Designing a minibinder against a dockerin domain-containing protein

The target is a dockerin domain-containing protein from an Armatimonadota bacterium, and the sequence used may be just one domain of it.

Target sequence: MAGIGGGGNLGEPRLVNFGSIPGNQYFVVKPEVVRYRIAGKVELRDYVGDITRVPITVELRRGGVAVRQEVLYTDAGGNYILSDVEPGVYDLAFQAPHWLRVVVSEVTVAGADVTDVDVSLVNGDVNGDNEVSLLDFGQLVAAFGTAPGDAAWNPNADLNGDEDVSLDDFSILLRAFGAIGDD

The site is largely hydrophobic. Target helices supply Leu134, Leu135, Phe137, Gly138, Val141, Leu167, Phe170, Ser171, Leu174 and Arg175, while loops add Ser133, Phe144, Phe177 and Gly178.

Starting binder, 68 residues: MSEMEKGKNKLRMELINLYKELKAKGASDEKLDKVMREFKKLMDALDNGEMSMKEVRKKFNEMVAKYR

Structure prediction before any mutation:
């Protein structure tokens, strides 16, 4: 690679070779696309476990079409950084295991990093279908009273992350019962 | 744990047991969903101060009798 390097998915610079005179080569150096960061906080509601170990899937969408997806982890304060974002207007979809999806619309990246893109995820989506419903309650009941190592243990039913599927988890699910995550 | 939280936990445990009983008897998902939604309304009313624990217990017992 002889030209400048770029990061990102679409629009990465590529070295192309144009010949105009026999025996000569020209390099077309494509300009580097300036990339920015999106940063903010993710609040994982009703969780007392180690938030830095919760994988958060972030999907960048443009015009309703996913153009990039990655898994990120926050620091102990819930802060995240999404790096190498090309200029554009995005919807950002955030989701984590047993939390409902939240979509932040029309995040504009234009000439600077974007900060304070904060989200708060509702807990209770035990089966991952993006709704807190009877199906999630059934899975919680099936795992009730278990801890890691038990045959019926279900880590997604441990909603508060204390490694005990208990009445505390039921209270979380009940408060959110009927909630539907964003598309 | 406060007396209010103990009372809530007793109601929650009783609901889990009712759910298991009704499921074992072949209750439909529609019936079980109604039970959950009625229970949620009672617990919300307790949390919002709209009902006392005594009133919630009475209504809960009526709900259990209705669905059992």
């Amino acid at each position: 690679m002889a030209g400048i390097g770029g990061g990102g998915n679409l629009g990465e610079p590529r070295l192309v070779n144009f010949g105009s005179i026999p025996g000569n080569q020209y390099f077309v150096v494509k300009p580097e696309v300036v990339r920015y960061r999106i940063a903010g906080k993710v609040e994982l509601r009703d969780y007392v476990g180690d938030i830095t170990r919760v994988p958060i899937t972030v999907e960048l969408r443009r015009g309703g079409v996913a153009v990039r997806q990655e898994v990120l982890y926050t620091d102990a304060g819930g802060n995240y950084i999404l790096s190498d974002v090309e200029p554009g207007v995005y919807d950002l979809a955030f989701q984590a295991p047993h939390w409902l999806r939240v979509v932040v619309s029309e995040v504009t990246v234009a000439g600077a990093d974007v900060t304070d893109v904060d989200v708060s995820l509702v807990n209770g989506d035990v089966n991952g279908d993006n709704e807190v419903s009877l199906l999630d309650f059934g899975q919680l009941v099936a795992a009730f009273g278990t801890a890691p190592g038990d045959a019926a243990w279900n880590p997604n039913a441990d909603l508060n992350g204390d490694e005990d599927v208990s009445l505390d988890d039921f209270s979380i699910l009940l408060r959110a019962f009927g909630a539907i995550g964003d598309d | 744990m406060s007396e209010m939280e103990k009372g809530k936990n007793k109601l929650r445990m009783e609901l889990i047991n009712l759910y298991k009983e009704l499921k074992a008897k072949g209750a439909s998902d529609e019936k079980l969903d109604k039970v959950m939604r009625e229970f949620k309304k009672l617990m919300d009313a307790l949390d919002n101060g709209e009902m006392s624990m005594k009133e919630v217990r009475k209504k809960f017992n009526e709900m259990v009798a209705k669905y059992r």

Every structure and outcome here is computed rather than measured, so even a believable effect on binding remains a prediction. Each design makes swaps in the parent sequence, the best binder so far, and is compared with it. The starting binder has no reliably modelled position on the target.

1. Q: What does p.Arg12Lys + p.Ile16Met + p.Met36Leu do? Binder positions 12 and 16 lie in helix 1 and position 36 in helix 2, none with established contacts. A: The predicted effect is neutral, and the parent sequence stays. Placement remains uncertain, perhaps because each swap largely preserves the old chemistry.

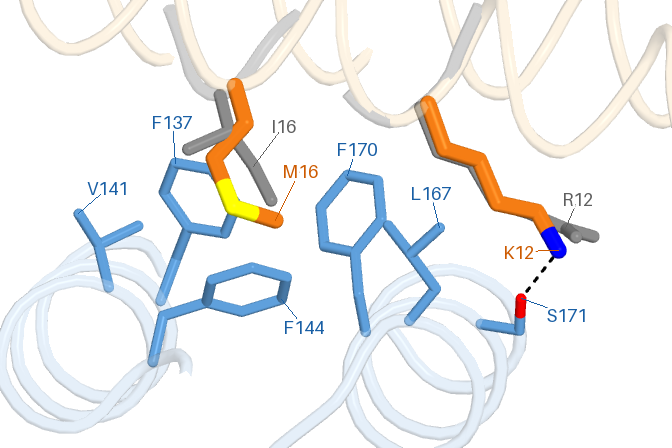
The p.Ile16Met and p.Arg12Lys swaps are shown with target Phe137, Val141, Phe144, Leu167, Phe170 and Ser171, with old side chains gray, new ones orange and target residues blue. The close-ups each come from a single predicted structure, whose polar contacts are dashed; the discussion ignores those that don't recur across predictions.

2. Q: What about p.Arg12Leu, which replaces a charged residue with no known target partner by a branched hydrocarbon? A: This design performs about the same in silico and is not kept. It still finds no dependable position, so removing this charge with leucine is apparently not enough.

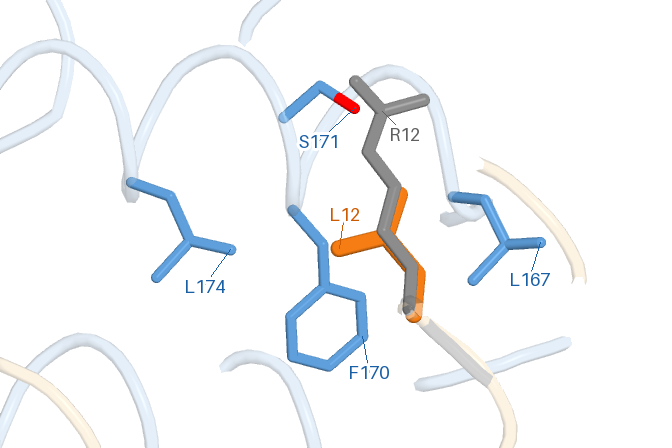
The p.Arg12Leu swap is shown with target Leu167, Phe170, Ser171 and Leu174.

3. Q: How does p.Tyr19Asp fare, putting a small acid in place of a helix 1 aromatic whose contacts are undefined? A: The prediction hardly moves, and Tyr19 stays. With neither version convincingly docked, the comparison says little about the tyrosine's value.

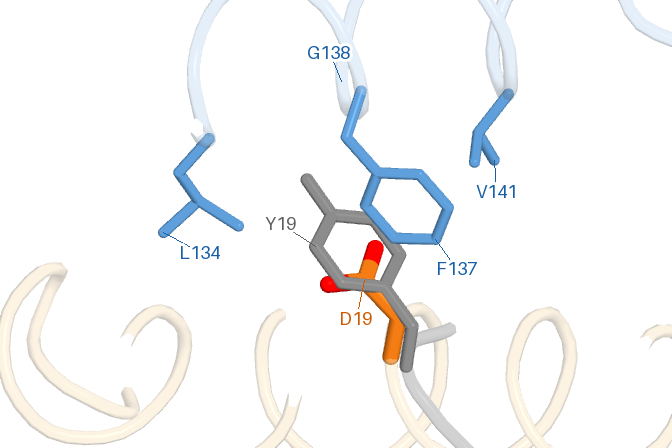
The p.Tyr19Asp swap is shown with target Leu134, Phe137, Gly138 and Val141.

4. Q: What follows from p.Asp29Tyr + p.Asp33Gln + p.Met36Gln, at three helix 2 positions without assigned contacts? A: The predicted effect is negative, and the swaps are dropped. No trustworthy complex emerges, so contacts cannot explain the decline or single out a swap.

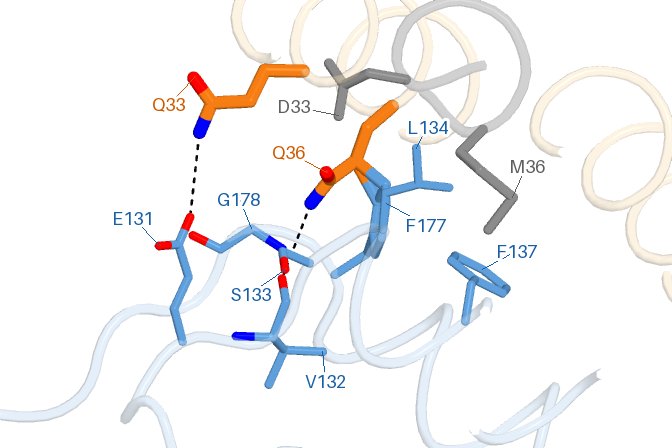
The p.Met36Gln and p.Asp33Gln swaps are shown with target Glu131, Val132, Ser133, Leu134, Phe137, Phe177 and Gly178.

5. Q: What happens with p.Arg12Met + p.Leu15Asn + p.Lys41Ala, two swaps in helix 1 and one in helix 2, again with no contacts to go on? A: This design outperforms by a wide margin in silico and becomes the parent sequence. The binder now docks, with Met12 against target Leu167, Phe170 and Ser171. Its Asn15 grazes target Phe137 and Phe170, and its Ala41 makes no consistent contact. Flexible, nonpolar methionine plausibly suits this patch, but leucine alone did not help there, and no one swap can take the credit.

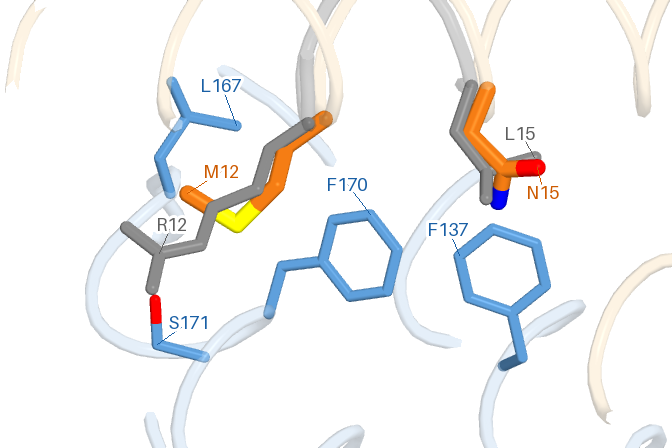
The p.Arg12Met and p.Leu15Asn swaps are shown with target Phe137, Leu167, Phe170 and Ser171.

6. Q: What comes of p.Met12Ser + p.Met13Lys + p.Met36Ala? Binder Met12 touches target Leu167, Phe170 and Ser171, Met13 meets target Phe144 and Leu167, and Met36 meets target Phe137 and Phe177. A: The predicted effect is strongly negative, so all three methionines stay. The binder loses its defined position. Shortening two side chains and charging a third probably strips away hydrophobic packing, though their shares are unknown.

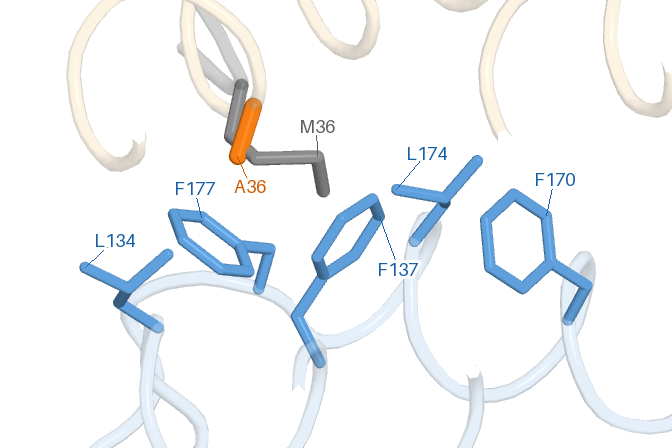
The p.Met36Ala swap is shown with target Leu134, Phe137, Phe170, Leu174 and Phe177.

7. Q: How does p.Lys40Arg compare? Binder Lys40, in helix 2, hydrogen-bonds to the backbone of target Leu174 and Arg175 and rests against target Leu174 and Phe177. A: It underperforms badly in silico and is discarded. Docking becomes unreliable although the charge is preserved. Arginine's broad, flat tip may not fit where lysine's compact amine meets the backbone.

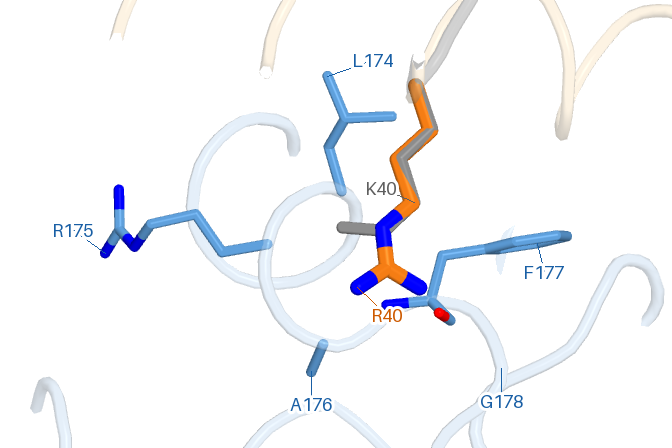
The p.Lys40Arg variant is laid onto the earlier design's pose, with target Leu174, Arg175, Ala176, Phe177 and Gly178.

8. Q: And p.Met36Leu by itself, where the binder's methionine lies against target Phe137 and Phe177? A: A large negative effect is predicted, and Met36 stays. Leucine keeps both partners and adds target Phe170, so the contacts do not explain the loss. Its branched shape may sit less comfortably among the rings than methionine's pliable chain.

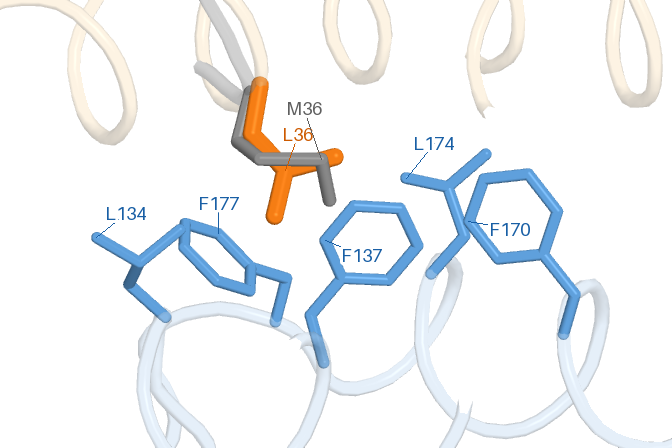
The p.Met36Leu swap is shown with target Leu134, Phe137, Phe170, Leu174 and Phe177.

9. Q: What does p.Asn9Asp + p.Ile16Leu + p.Val35Ile bring? In helix 1, Asn9 touches target Leu167, and Ile16 touches target Phe137, Val141, Phe144 and Phe170. Binder Val35, in helix 2, has no lasting contact. A: The design is roughly level in silico, leaving the parent sequence in place. Binder Asp9 keeps its partner, Leu16 loses only target Phe137, and Ile35 still has no steady partner. These modest swaps seem tolerated together.

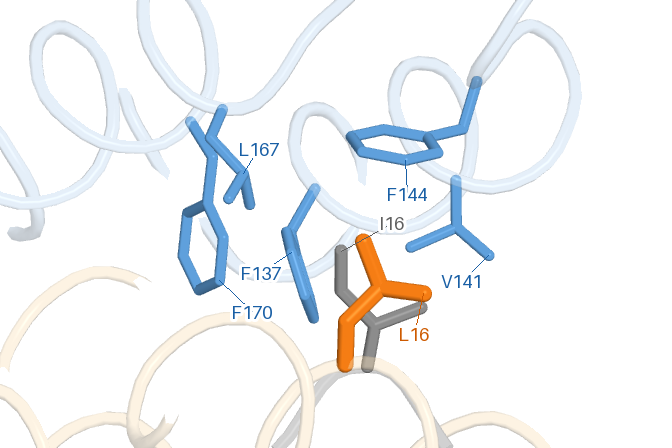
The p.Ile16Leu swap is shown with target Phe137, Val141, Phe144, Leu167 and Phe170.

10. Q: What is the effect of p.Leu32Phe, enlarging a helix 2 residue that sits against target Leu134? A: The predicted effect is sharply negative, and Leu32 is retained. The complex is no longer well defined. A rigid ring may crowd either the interface or the binder's own helices.

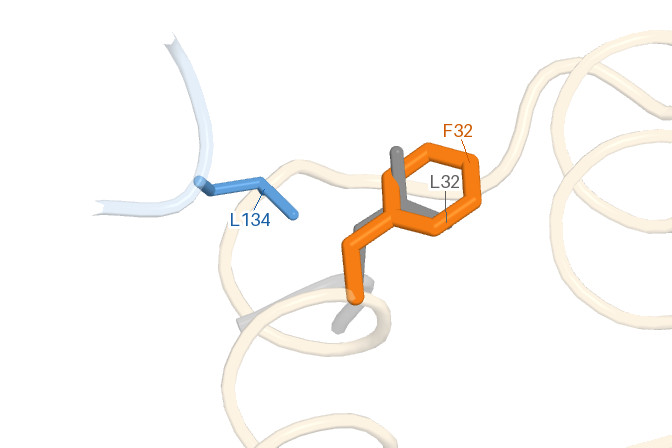
The p.Leu32Phe swap is shown with target Leu134.

11. Q: What about p.Leu32Phe + p.Arg37Ala + p.Phe39Tyr? Along helix 2, Leu32 meets target Leu134, Arg37 meets target Phe177, and Phe39 meets target Phe170 and Leu174. A: This design underperforms heavily in silico and is set aside, with no secure placement. Since p.Leu32Phe did that alone, we learn only that the other two swaps do not rescue it.

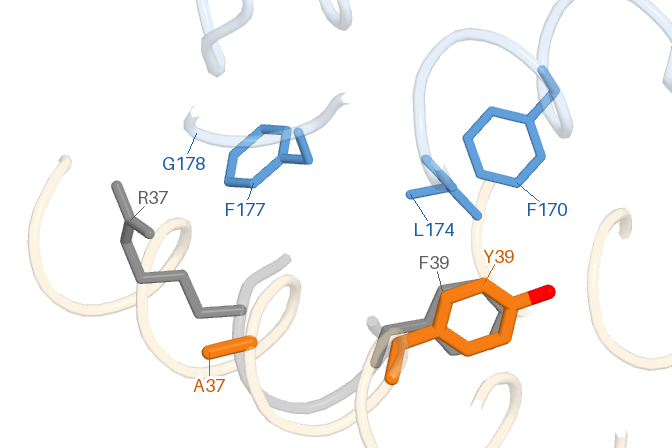
The p.Phe39Tyr and p.Arg37Ala swaps are shown with target Phe170, Leu174, Phe177 and Gly178.

12. Q: How does p.Asn15Ser turn out, given that binder Asn15 just brushes target Phe137 and Phe170? A: The predicted effect is markedly negative, so Asn15 stays. Serine retains only a faint touch on target Phe170. It may be too short to cover this edge, although so small a contact change hardly accounts for so large a drop.

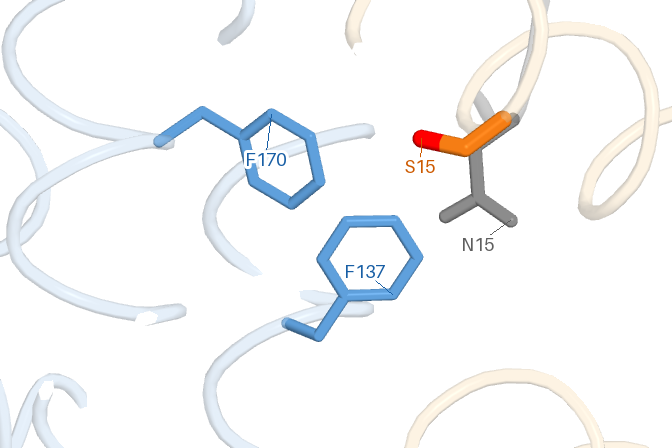
The p.Asn15Ser swap is shown with target Phe137 and Phe170.

13. Q: What does p.Lys40Gln do to the binder residue that bonds to the backbone of target Leu174 and Arg175 and leans on target Leu174 and Phe177? A: It greatly underperforms in silico, and lysine remains. Glutamine hydrogen-bonds to the backbone of target Leu174 and Phe177 but packs only against Leu174. Backbone carbonyls near a helix end welcome positive charge, and together with the arginine result this suggests that both lysine's charge and its shape matter.

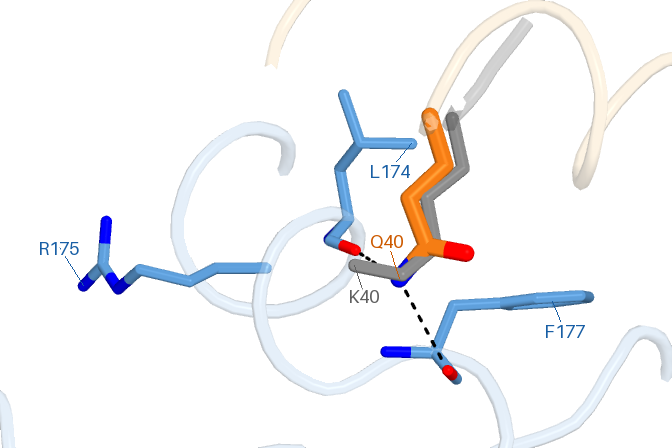
The p.Lys40Gln swap is shown with target Leu174, Arg175 and Phe177.

14. Q: What happens when p.Asn15Gln lengthens the binder amide that skims target Phe137 and Phe170? A: The predicted effect is positive, and this becomes the parent sequence. Binder Gln15 settles against target Phe170. Its extra methylene probably supplies reach that asparagine and serine lack, and glutamine also tends to favor helices.

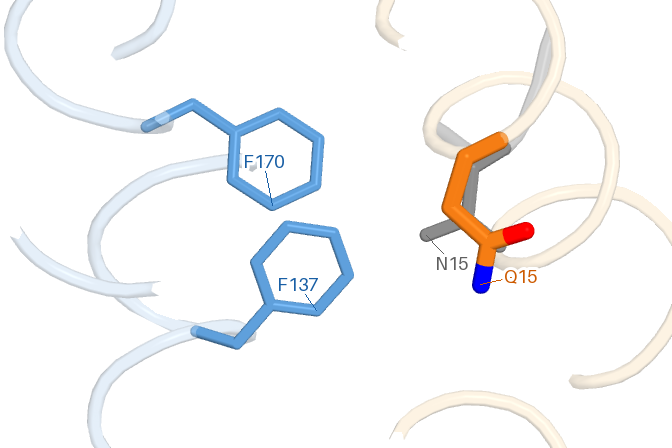
The p.Asn15Gln swap is shown with target Phe137 and Phe170.

15. Q: How does p.Asp29Tyr fare alone, replacing a helix 2 acid that touches target Leu134? A: It outperforms in silico and is carried forward. Binder Tyr29 covers target Leu134 and Leu135, and a ring probably suits these leucines better than a carboxylate. The same swap appeared in design 4, but with two others and in an undocked binder, so context matters.

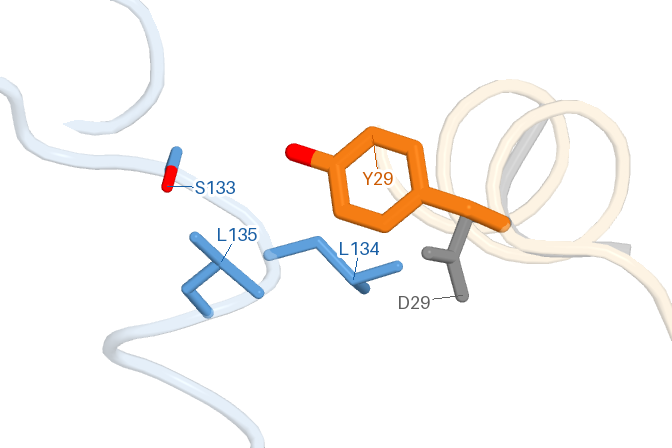
The p.Asp29Tyr swap is shown with target Ser133, Leu134 and Leu135.

16. Q: What results from p.Gln15Ser + p.Asp33Val + p.Phe39Trp? Binder Gln15 rests on target Phe170, Asp33 lightly touches target Leu134 and Phe177, and Phe39 contacts target Phe170 and Leu174. A: A strongly negative effect is predicted, and nothing is kept. The binding arrangement becomes uncertain. Serine at binder position 15 was already costly, and tryptophan may add crowding, but the swaps cannot be separated here.

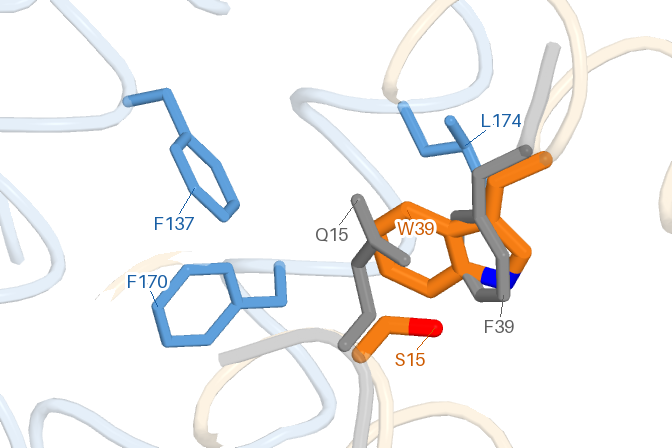
The p.Phe39Trp and p.Gln15Ser swaps are shown with target Phe137, Phe170 and Leu174.

17. Q: What about p.Tyr19His + p.Lys20Glu + p.Tyr29Asp? Binder Tyr19 spans target Leu134, Phe137, Gly138 and Val141, neighboring Lys20 touches target Val141, and Tyr29 covers target Leu134 and Leu135. A: The design underperforms substantially in silico and is dropped. Binder His19 keeps only target Phe137, while Glu20 and Asp29 merely graze target Val141 and Leu134, respectively. Binder Met36 gains target Leu174, but Ile16 loses target Val141 and Lys40 stops packing against target Phe177. Thinner hydrophobic coverage is the likely cause, with only position 29 tested separately in a docked binder.

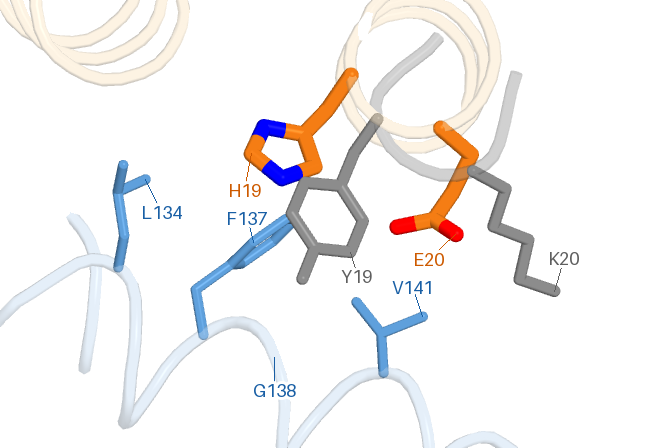
The p.Tyr19His and p.Lys20Glu swaps are shown with target Leu134, Phe137, Gly138 and Val141.

18. Q: What does p.Gln15Arg do, placing a longer, charged side chain where binder Gln15 meets target Phe170? A: The predicted effect is negative, and Gln15 stays. Arginine lies against target Phe137 instead. Binder Met12 trades target Ser171 for Leu174, Ile16 loses target Phe137, and Met36 loses the contact it has by now with target Phe170. The larger residue appears to disturb its neighbors' packing.

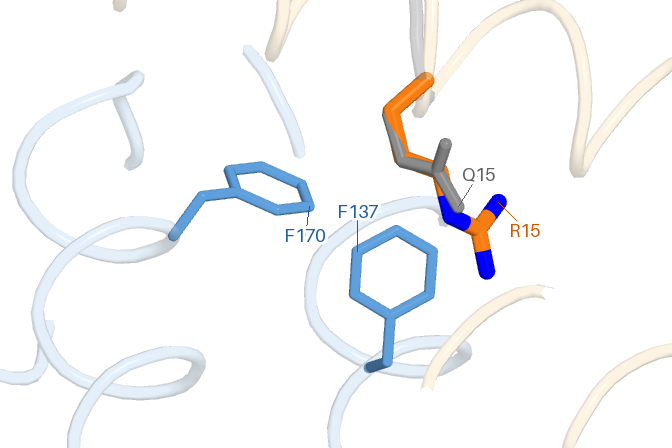
The p.Gln15Arg swap is shown with target Phe137 and Phe170.

The best overall is design 15, which differs from the start by p.Arg12Met + p.Leu15Gln + p.Asp29Tyr + p.Lys41Ala. It far outperforms the starting binder in silico, and its interface is predicted with confidence.

Final sequence: MSEMEKGKNKLMMEQINLYKELKAKGASYEKLDKVMREFKALMDALDNGEMSMKEVRKKFNEMVAKYR

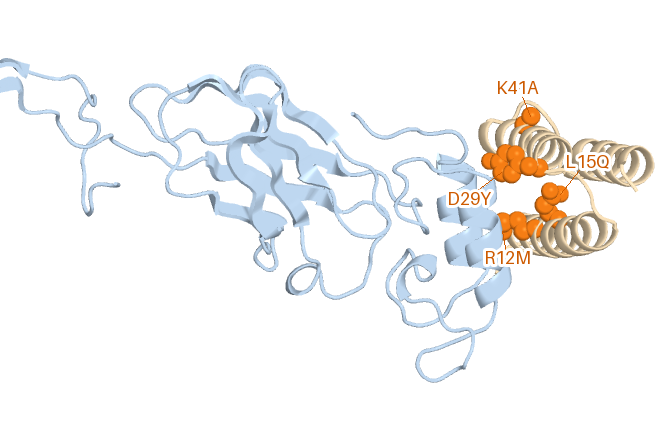
The whole final complex is shown with the target pale blue, the binder pale orange and side chains that differ from the start as orange spheres.

For this target, the predictions favor two helices presenting closely fitted, mostly nonpolar side chains. On binder helix 1, Met12, Met13 and Ile16 cover the patch around target Phe144, Leu167 and Phe170, and Tyr19 spreads from target Leu134 to Val141. Position 15 does best with a medium-length, neutral glutamine beside target Phe170.

On binder helix 2, the predictions favor an aromatic Tyr29 over target Leu134 and Leu135, a moderately sized Leu32, and a flexible Met36 among target Phe137, Phe170 and Phe177. Binder Phe39 and Met43 cover target Leu174, although neither was swapped alone, and Lys40 supplies the hydrogen bonds to the target backbone.

The predictions disfavor serine or arginine at binder position 15, phenylalanine at 32, leucine at 36, arginine or glutamine at 40, and combinations that shrink or charge the hydrophobic face. Even a conservative swap can carry a large predicted cost where the fit is close.